# Fitting a nanobody to a helical patch on hydroxyacylglutathione hydrolase

The site on hydroxyacylglutathione hydrolase from Cupriavidus taiwanensis poses a problem of mixed chemistry. A helix presents alanines, which offer little more than methyl groups to pack against, beside an arginine with a long aliphatic stem and a charged tip. Nearby loops and a strand add prolines, threonines and another arginine. A binder has to cover the nonpolar surface while leaving the charges paired or solvated.

All structures here are computed, so every effect on binding is a prediction and not a measurement.

Target: MLKVEPIPAFQDNYIWAIHDGHCAAVVDPGEAAPVERFLAQSGLALGAIVITHHHGDHQGGVAGLLAAHPRAPSGGPLPVLGPAGERIGGRTQALREGDVATLEAPALTLRVLDVPGHTAGHIAYVADLGEAGPALFCGDTLFASGCGRLFEGTPAQMLASLDKLAALPGDTRVYCAHEYTRSNVRFARAVEPGNAALAAWEARVEALRATNQPTLPTTIAHERQVNPFLRSREPAVRAAVSAHGGTAADDAQNFGALRGWKDNFR

Starting nanobody: QVQLQESGGGLVQAGGSLRLSCKASGITFSSFDMTWYRQAPGKERELVALITERGATATVDSVKGRFTISRDNVQNTVYLEMNNLKPEDTAVYYCNAENILRGLNYWGQGTQVTVSS

Backbone model:
Amino acid sequence: MLKVEPIPAFQDNYIWAIHDGHCAAVVDPGEAAPVERFLAQSGLALGAIVITHHHGDHQGGVAGLLAAHPRAPSGGPLPVLGPAGERIGGRTQALREGDVATLEAPALTLRVLDVPGHTAGHIAYVADLGEAGPALFCGDTLFASGCGRLFEGTPAQMLASLDKLAALPGDTRVYCAHEYTRSNVRFARAVEPGNAALAAWEARVEALRATNQPTLPTTIAHERQVNPFLRSREPAVRAAVSAHGGTAADDAQNFGALRGWKDNFR
Amino acid sequence: QVQLQESGGGLVQAGGSLRLSCKASGITFSSFDMTWYRQAPGKERELVALITERGATATVDSVKGRFTISRDNVQNTVYLEMNNLKPEDTAVYYCNAENILRGLNYWGQGTQVTVSS
Repeated sequence: MLKVEPIPAFQDNYIWAIHDGHCAAVVDPGEAAPVERFLAQSGLALGAIVITHHHGDHQGGVAGLLAAHPRAPSGGPLPVLGPAGERIGGRTQALREGDVATLEAPALTLRVLDVPGHTAGHIAYVADLGEAGPALFCGDTLFASGCGRLFEGTPAQMLASLDKLAALPGDTRVYCAHEYTRSNVRFARAVEPGNAALAAWEARVEALRATNQPTLPTTIAHERQVNPFLRSREPAVRAAVSAHGGTAADDAQNFGALRGWKDNFR
Repeated sequence: QVQLQESGGGLVQAGGSLRLSCKASGITFSSFDMTWYRQAPGKERELVALITERGATATVDSVKGRFTISRDNVQNTVYLEMNNLKPEDTAVYYCNAENILRGLNYWGQGTQVTVSS
């Protein structure tokens, strides 16, 4: 049975451990040490490394993990999956839109989606985890109640990428790479103060964060209700962008104004 | 069949206290967030207090320090202890059970609280 567990790293990163009770695949290990501690405490063997994009806080642990775990439990070199369009040190399999990667330990099939915006070659991984249901590992493209800053992409690219993720089944669990939810909700509340689902989500997020508990995963259905970057076409969000001084000829410009608002939000 | 049954409402003088209860059946109660909402005449329904499945709580500022939410997973019951009641607390109080990961959301029928002065 597959499970997903958070490994905290840095100030606000999550490295996601996908495991079957014997072997783990780790998503976006920006540091080796937290992964090593998790493996020792759980008794799990490292079976694969899975990378969404090139930023150092997502791949910085790869070299250390490969040095400590040069071979997979299933035999052969430890698999290191990553986007074909970006430099990923130690990568053994370059992946792009429509590719399917199969891991043996844990037994896991990952479907790949190109989701440019935060970085130019950013990818996301979609898996069916059996009883745990469908899962999305989206790095820094989609956050709970937010989305990534546009360092290397355009508003049109990020909007299209988010549309692609929002079209996944509503019960898909969203495993994003940062605990940004409290701050993202603060912005979302400024954008849609009358959104009742968002108000309830805010209360839950505050309760969880007051006790240092993760706010992740969420679901695609939940994000459609509360995430302003999945709701940028909604009349309430369009009106808020306009009232904040945004002028938009189309959906991509409206999204860009919304993203720019958050970039400067205090 | 899922049922959330509120009780404990009624008429109370300003400064008084009430304890609302919501008994749940037909759900795995310990896996749900439990929330009290209220709706005053002519107003939108508003969140009052939330308790997560693991017991973490949040309350809105207007009732902070006066209202306390708690849960009993053995009795499948969530409580709202309301102290120092004010006329503006007059509303129908609704119990809500939500499991975000399962996409489940259930409501009770409500119980009337009237605070007179």

Numbering is sequential along each chain and follows no antibody scheme. At the start, the binder's Asp33 (CDR1) and Glu53 (CDR2) form salt bridges with target Arg204. Framework Leu47, with Leu50, Ala56 and Ala58 of CDR2, lies along the same helix, while Ile100 and Leu101 of CDR3 cover an adjoining patch. Each mutant is made from, and compared with, the best design so far, which I call the template.

## 1. D33M

The model suggests that D33M leaves affinity lower than before. Methionine still packs against target Arg204, but it cannot make the aspartate's salt bridge. The pose shifts, and the binder's Glu53 loses its bridge too. Binder Thr52 and Glu53 take over from Arg54 in hydrogen bonding to target Gln213, which apparently does not repay the lost charge pairing.

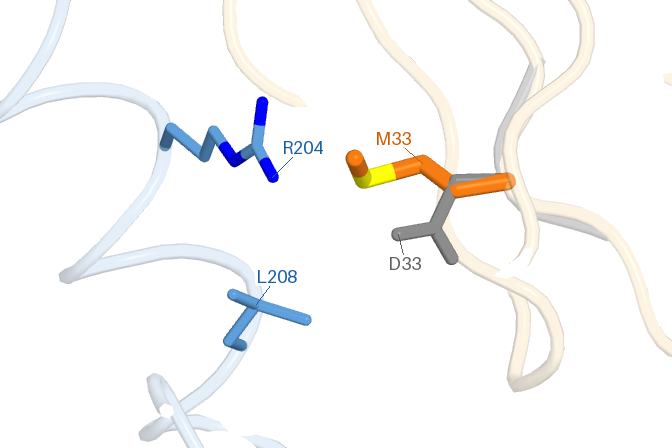
D33M beside target Arg204 and Leu208, with the old binder laid onto the new pose, the old side chain gray, the new one orange and target residues blue. The close-ups each come from a single predicted structure, whose polar contacts are dashed; the text goes by what most predictions agree on, which may be fewer bonds.

## 2. T52L+A56T

In silico, affinity falls steeply with T52L+A56T. Locally, both CDR2 changes look attractive: Leu52 packs against target Arg204, Ala207 and Leu208, which threonine only grazed, and Thr56 adds a hydrogen bond to Gln213. Elsewhere in the binder, however, Glu53 loses its salt bridge, Asp33 its packing on Arg204 and Leu47 its contact with Ala200. The added bulk may disturb how the binder sits, though neither change can be singled out.

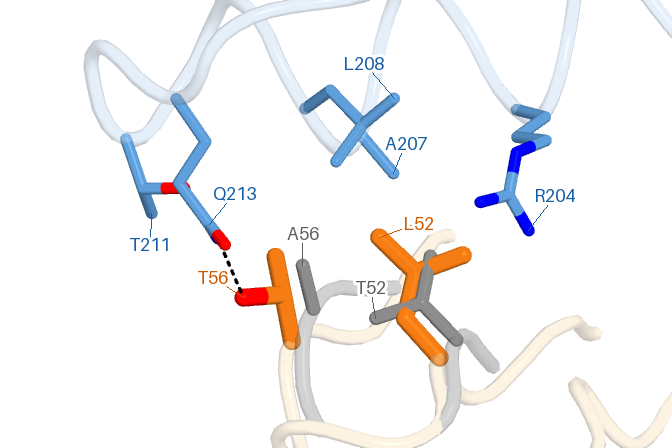
T52L+A56T with target Arg204, Ala207, Leu208, Thr211 and Gln213.

## 3. L50M

Taken on its own, L50M appears to disfavor binding in the model. Methionine packs against target Ala203 and Arg204 just as leucine does, so the contacts do not explain the loss. Perhaps the branched, less flexible leucine fits this spot better.

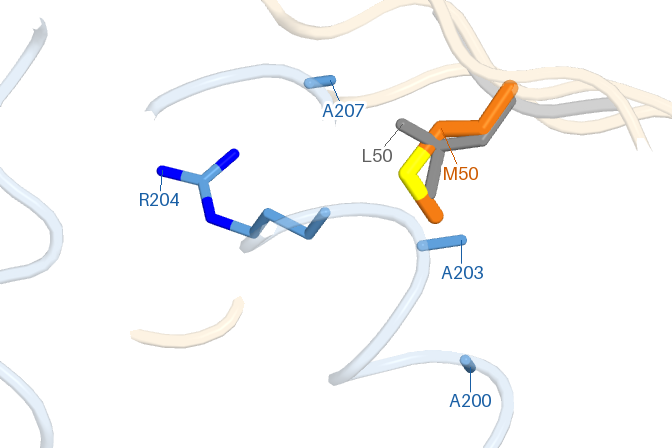
L50M facing target Ala200, Ala203, Arg204 and Ala207.

## 4. D33T+E53Q

The D33T+E53Q mutant is predicted to associate far less readily than the template. Both carboxylates that pair with target Arg204 are gone, and the model no longer places the binder reliably. Threonine and glutamine can hydrogen bond but carry no charge, so I suspect that polarity alone is not enough here.

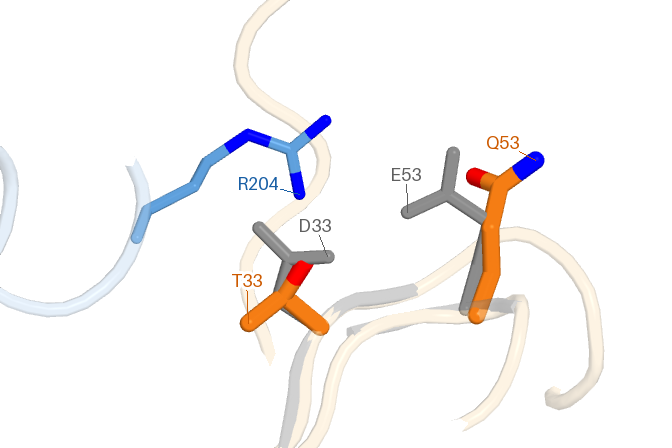
D33T+E53Q near target Arg204, with the mutant laid onto the template's pose.

## 5. L101R

The model suggests that L101R leaves affinity much lower. Leucine at this CDR3 position packs against target Arg173, Pro217 and Thr218, whereas the arginine mutant has no dependable pose. A positive charge beside Arg173, in place of a nonpolar contact, is a plausible cause.

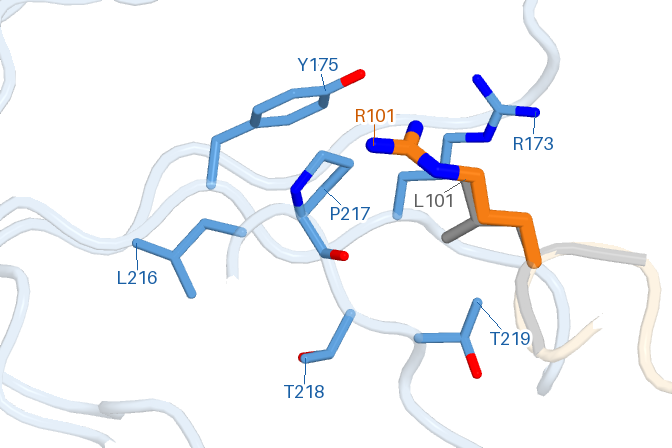
L101R, laid onto the template's pose, with target Arg173, Tyr175, Leu216, Pro217, Thr218 and Thr219.

## 6. S31E+E98Y

With S31E+E98Y, computed affinity improves over the template. Neither serine nor glutamate at position 31 in CDR1 makes a lasting contact. In CDR3, Tyr98 just brushes target His222 and Gln225, where glutamate had no steady partner. Meanwhile the binder's Arg54 stops packing on Gln213, and Leu101 on Thr218.

These contacts hardly account for a gain. The ring may support CDR3, or the relocated negative charge may help, but the two changes cannot be separated. This mutant becomes the template.

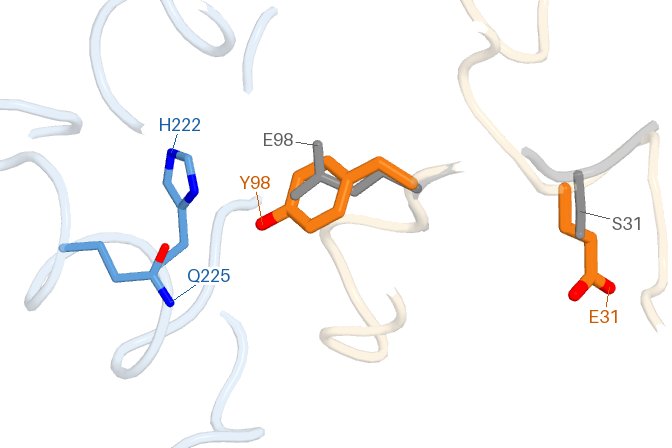
S31E+E98Y with target His222 and Gln225.

## 7. R54E+L101I

Taken together, R54E+L101I strongly disfavors predicted binding, and no convincing pose emerges. Arg54 in CDR2 sits near the like charge of target Arg204, so reversing it looks sensible on paper, but it also hydrogen bonds to Gln213. Isoleucine keeps position 101 nonpolar while moving the branch toward the backbone, which could spoil the fit against Arg173 and Pro217. Either change, or both, may be responsible.

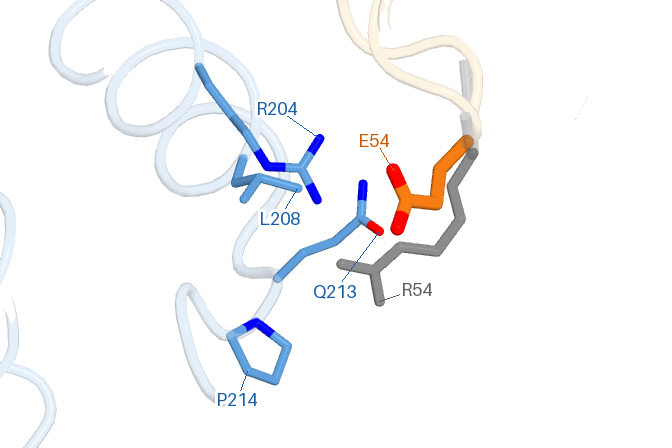
The R54E change with target Arg204, Leu208, Gln213 and Pro214.

## 8. T57S+Y98L

The T57S+Y98L mutant is expected to bind much less readily than the template. Serine in CDR2 skims target Ala207 as threonine did, while Leu98 loses the tyrosine's light touch on His222 and Gln225. The binder's Ala58 comes off Ala203, although Leu101 regains Thr218. These are small differences for so large a drop. A role for the Tyr98 ring would fit, but so would a need for threonine at 57.

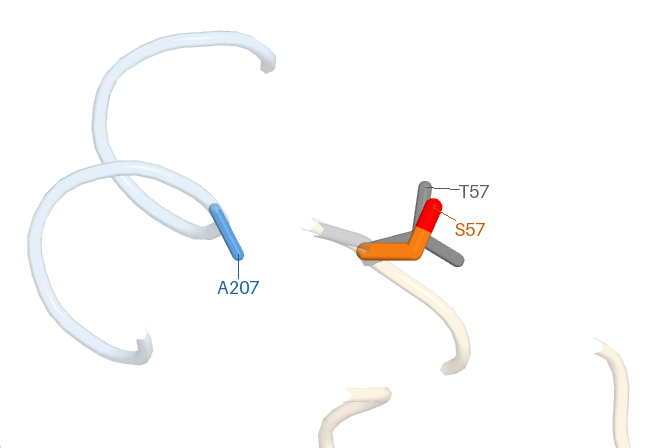
The T57S change beside target Ala207.

## 9. I100T

The model suggests that I100T sharply lowers affinity. Isoleucine in CDR3 packs against target Trp201 and His222, and threonine keeps only the histidine. Both side chains are beta-branched, so the loss probably comes from trading nonpolar reach for a hydroxyl and leaving the tryptophan uncovered.

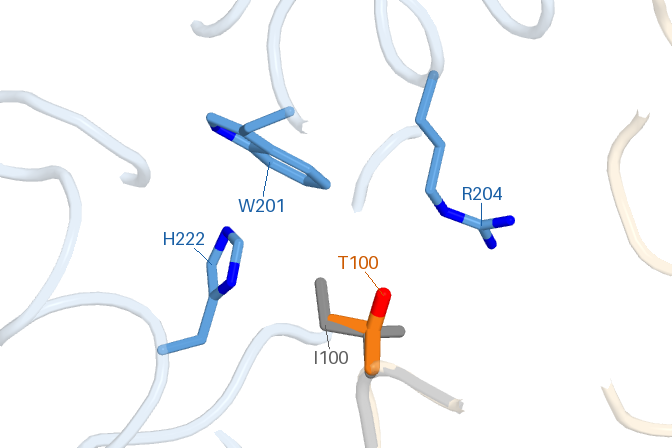
I100T with target Trp201, Arg204 and His222.

## 10. L50F

In silico, affinity declines heavily with L50F. Leucine's contacts with target Ala203 and Arg204 give way to a complex that the model cannot settle. A rigid ring may be too large this close to the helix. Since methionine also fares worse, shape seems to matter as well as hydrophobicity.

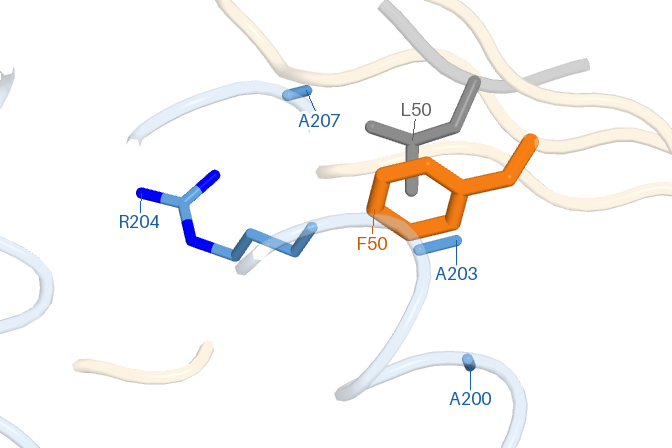
L50F with target Ala200, Ala203, Arg204 and Ala207.

## 11. T52H

By itself, T52H appears highly unfavorable for modeled binding. In the current template, Thr52 packs against target Leu208, but with histidine the binder has no reliable placement. The earlier mutant carrying Leu52 also did badly, which is consistent with little spare room here.

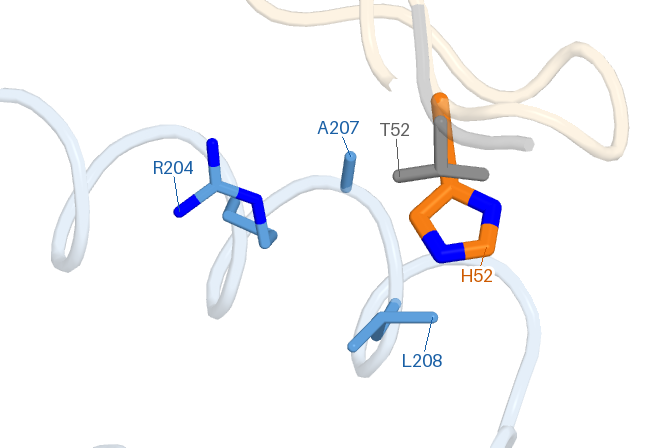
T52H beside target Arg204, Ala207 and Leu208.

## 12. L50W+A56Y

The L50W+A56Y mutant is predicted to associate far less readily, and its pose is uncertain. Two large aromatics replace residues that lie directly on the helix, Leu50 against target Ala203 and Arg204, and Ala56 against Ala207. Crowding is the likely reason. After L50F, the tryptophan could explain the result alone, so we learn little about Tyr56.

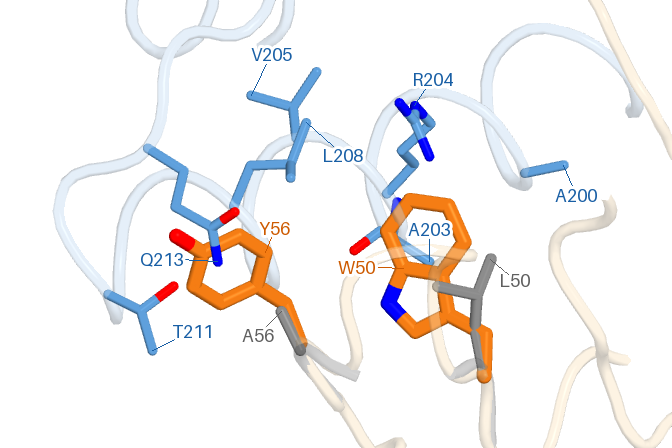
L50W+A56Y, laid onto the template's pose, with target Ala200, Ala203, Arg204, Val205, Leu208, Thr211 and Gln213.

## 13. D33Y+R54E

The model suggests that D33Y+R54E leaves affinity far below the template's, with no trustworthy pose. The changes remove a salt bridge to target Arg204 and the arginine that hydrogen bonds to Gln213. The new carboxylate at 54 does not make up for this, perhaps because a charge has to be in the right place to help.

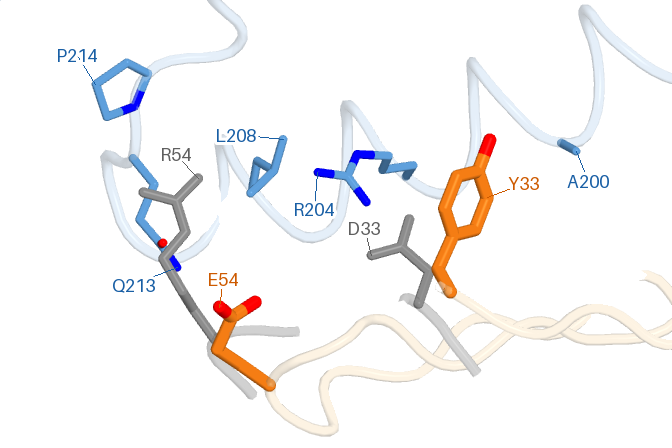
D33Y+R54E with target Ala200, Arg204, Leu208, Gln213 and Pro214.

## 14. D33W

Computed affinity drops sharply with D33W. An indole can in principle stack on an arginine, but here it replaces aspartate's packing and salt bridge with target Arg204, and no well-defined complex results. Met, Thr, Tyr and Trp at 33 all lack the charge and all appear in poorer mutants, so the carboxylate probably matters.

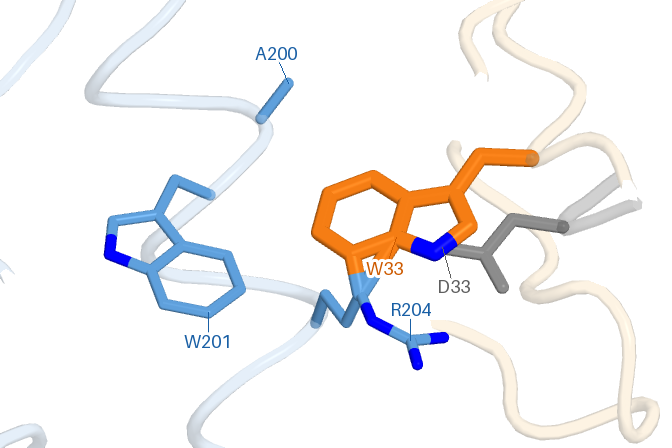
D33W with target Ala200, Trp201 and Arg204.

## 15. A58F

Taken on its own, A58F appears to favor binding in the model. Alanine at this CDR2 position packs against target Ala203 and Ala207 in the template. Phenylalanine keeps Ala203 and trades Ala207 for Glu206, while the binder's Ile100 gains a contact with Thr218. Unlike position 50, this one seems to have room for a ring, which can cover more of the helix surface. A58F joins S31E+E98Y in the template.

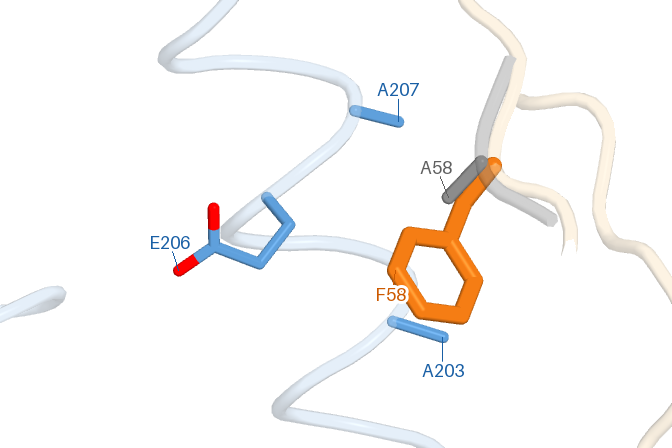
A58F with target Ala203, Glu206 and Ala207.

## 16. L101G

The L101G mutant is predicted to bind much less readily than the template. Leucine's packing on target Arg173 and Pro217 gives way to glancing contacts with Asp171, Arg173 and Thr219. The binder's Ile100 gains a backbone hydrogen bond to Thr219 but loses Thr218. That bond apparently cannot replace the nonpolar side chain, and glycine may also loosen CDR3.

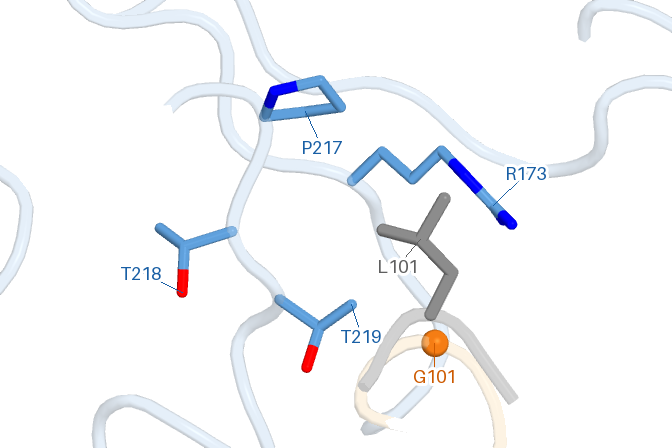
L101G with target Arg173, Pro217, Thr218 and Thr219.

## What this target wants from a binder

The best design is S31E+A58F+E98Y. It has a confidently modeled interface and is predicted to bind far better than the starting nanobody.

Final nanobody: QVQLQESGGGLVQAGGSLRLSCKASGITFSEFDMTWYRQAPGKERELVALITERGATFTVDSVKGRFTISRDNVQNTVYLEMNNLKPEDTAVYYCNAYNILRGLNYWGQGTQVTVSS

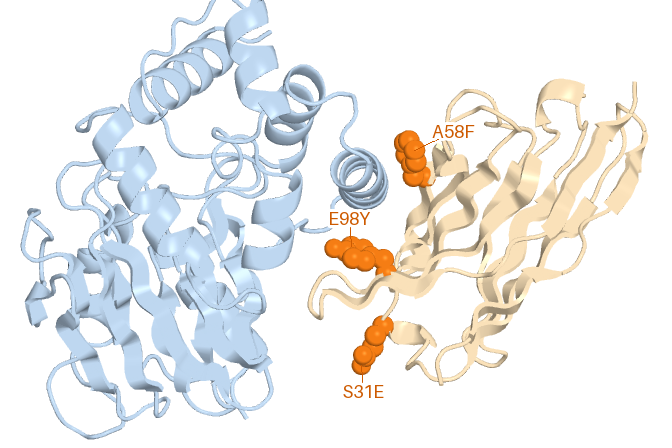
The whole final complex, with the target pale blue, the binder pale orange and the side chains that differ from the start as orange spheres.

The predictions favor carboxylates at binder positions 33 and 53 to pair with target Arg204, with the clearer evidence for Asp33. They also favor keeping Arg54, which in the final model hydrogen bonds to Gln213 and the backbone of Pro214 despite the nearby like charge, although it is never changed alone.

Along the helix, the predictions favor a close fit: leucine at binder position 50, small side chains at 52 and 56, and phenylalanine at 58, against target Ala203 and Glu206. Leu47 also packs here but is untested. In CDR3 they favor aliphatic side chains, with Ile100 on target Trp201, Thr218 and His222, and Leu101 on Arg173 and Pro217. Glu31 and Tyr98 are supported as a pair, for reasons that remain unclear.

The changes to avoid, by these predictions, are neutralizing the partners of Arg204, putting rings at 50 or 52, and replacing Ile100 or Leu101 with something smaller, polar or positively charged.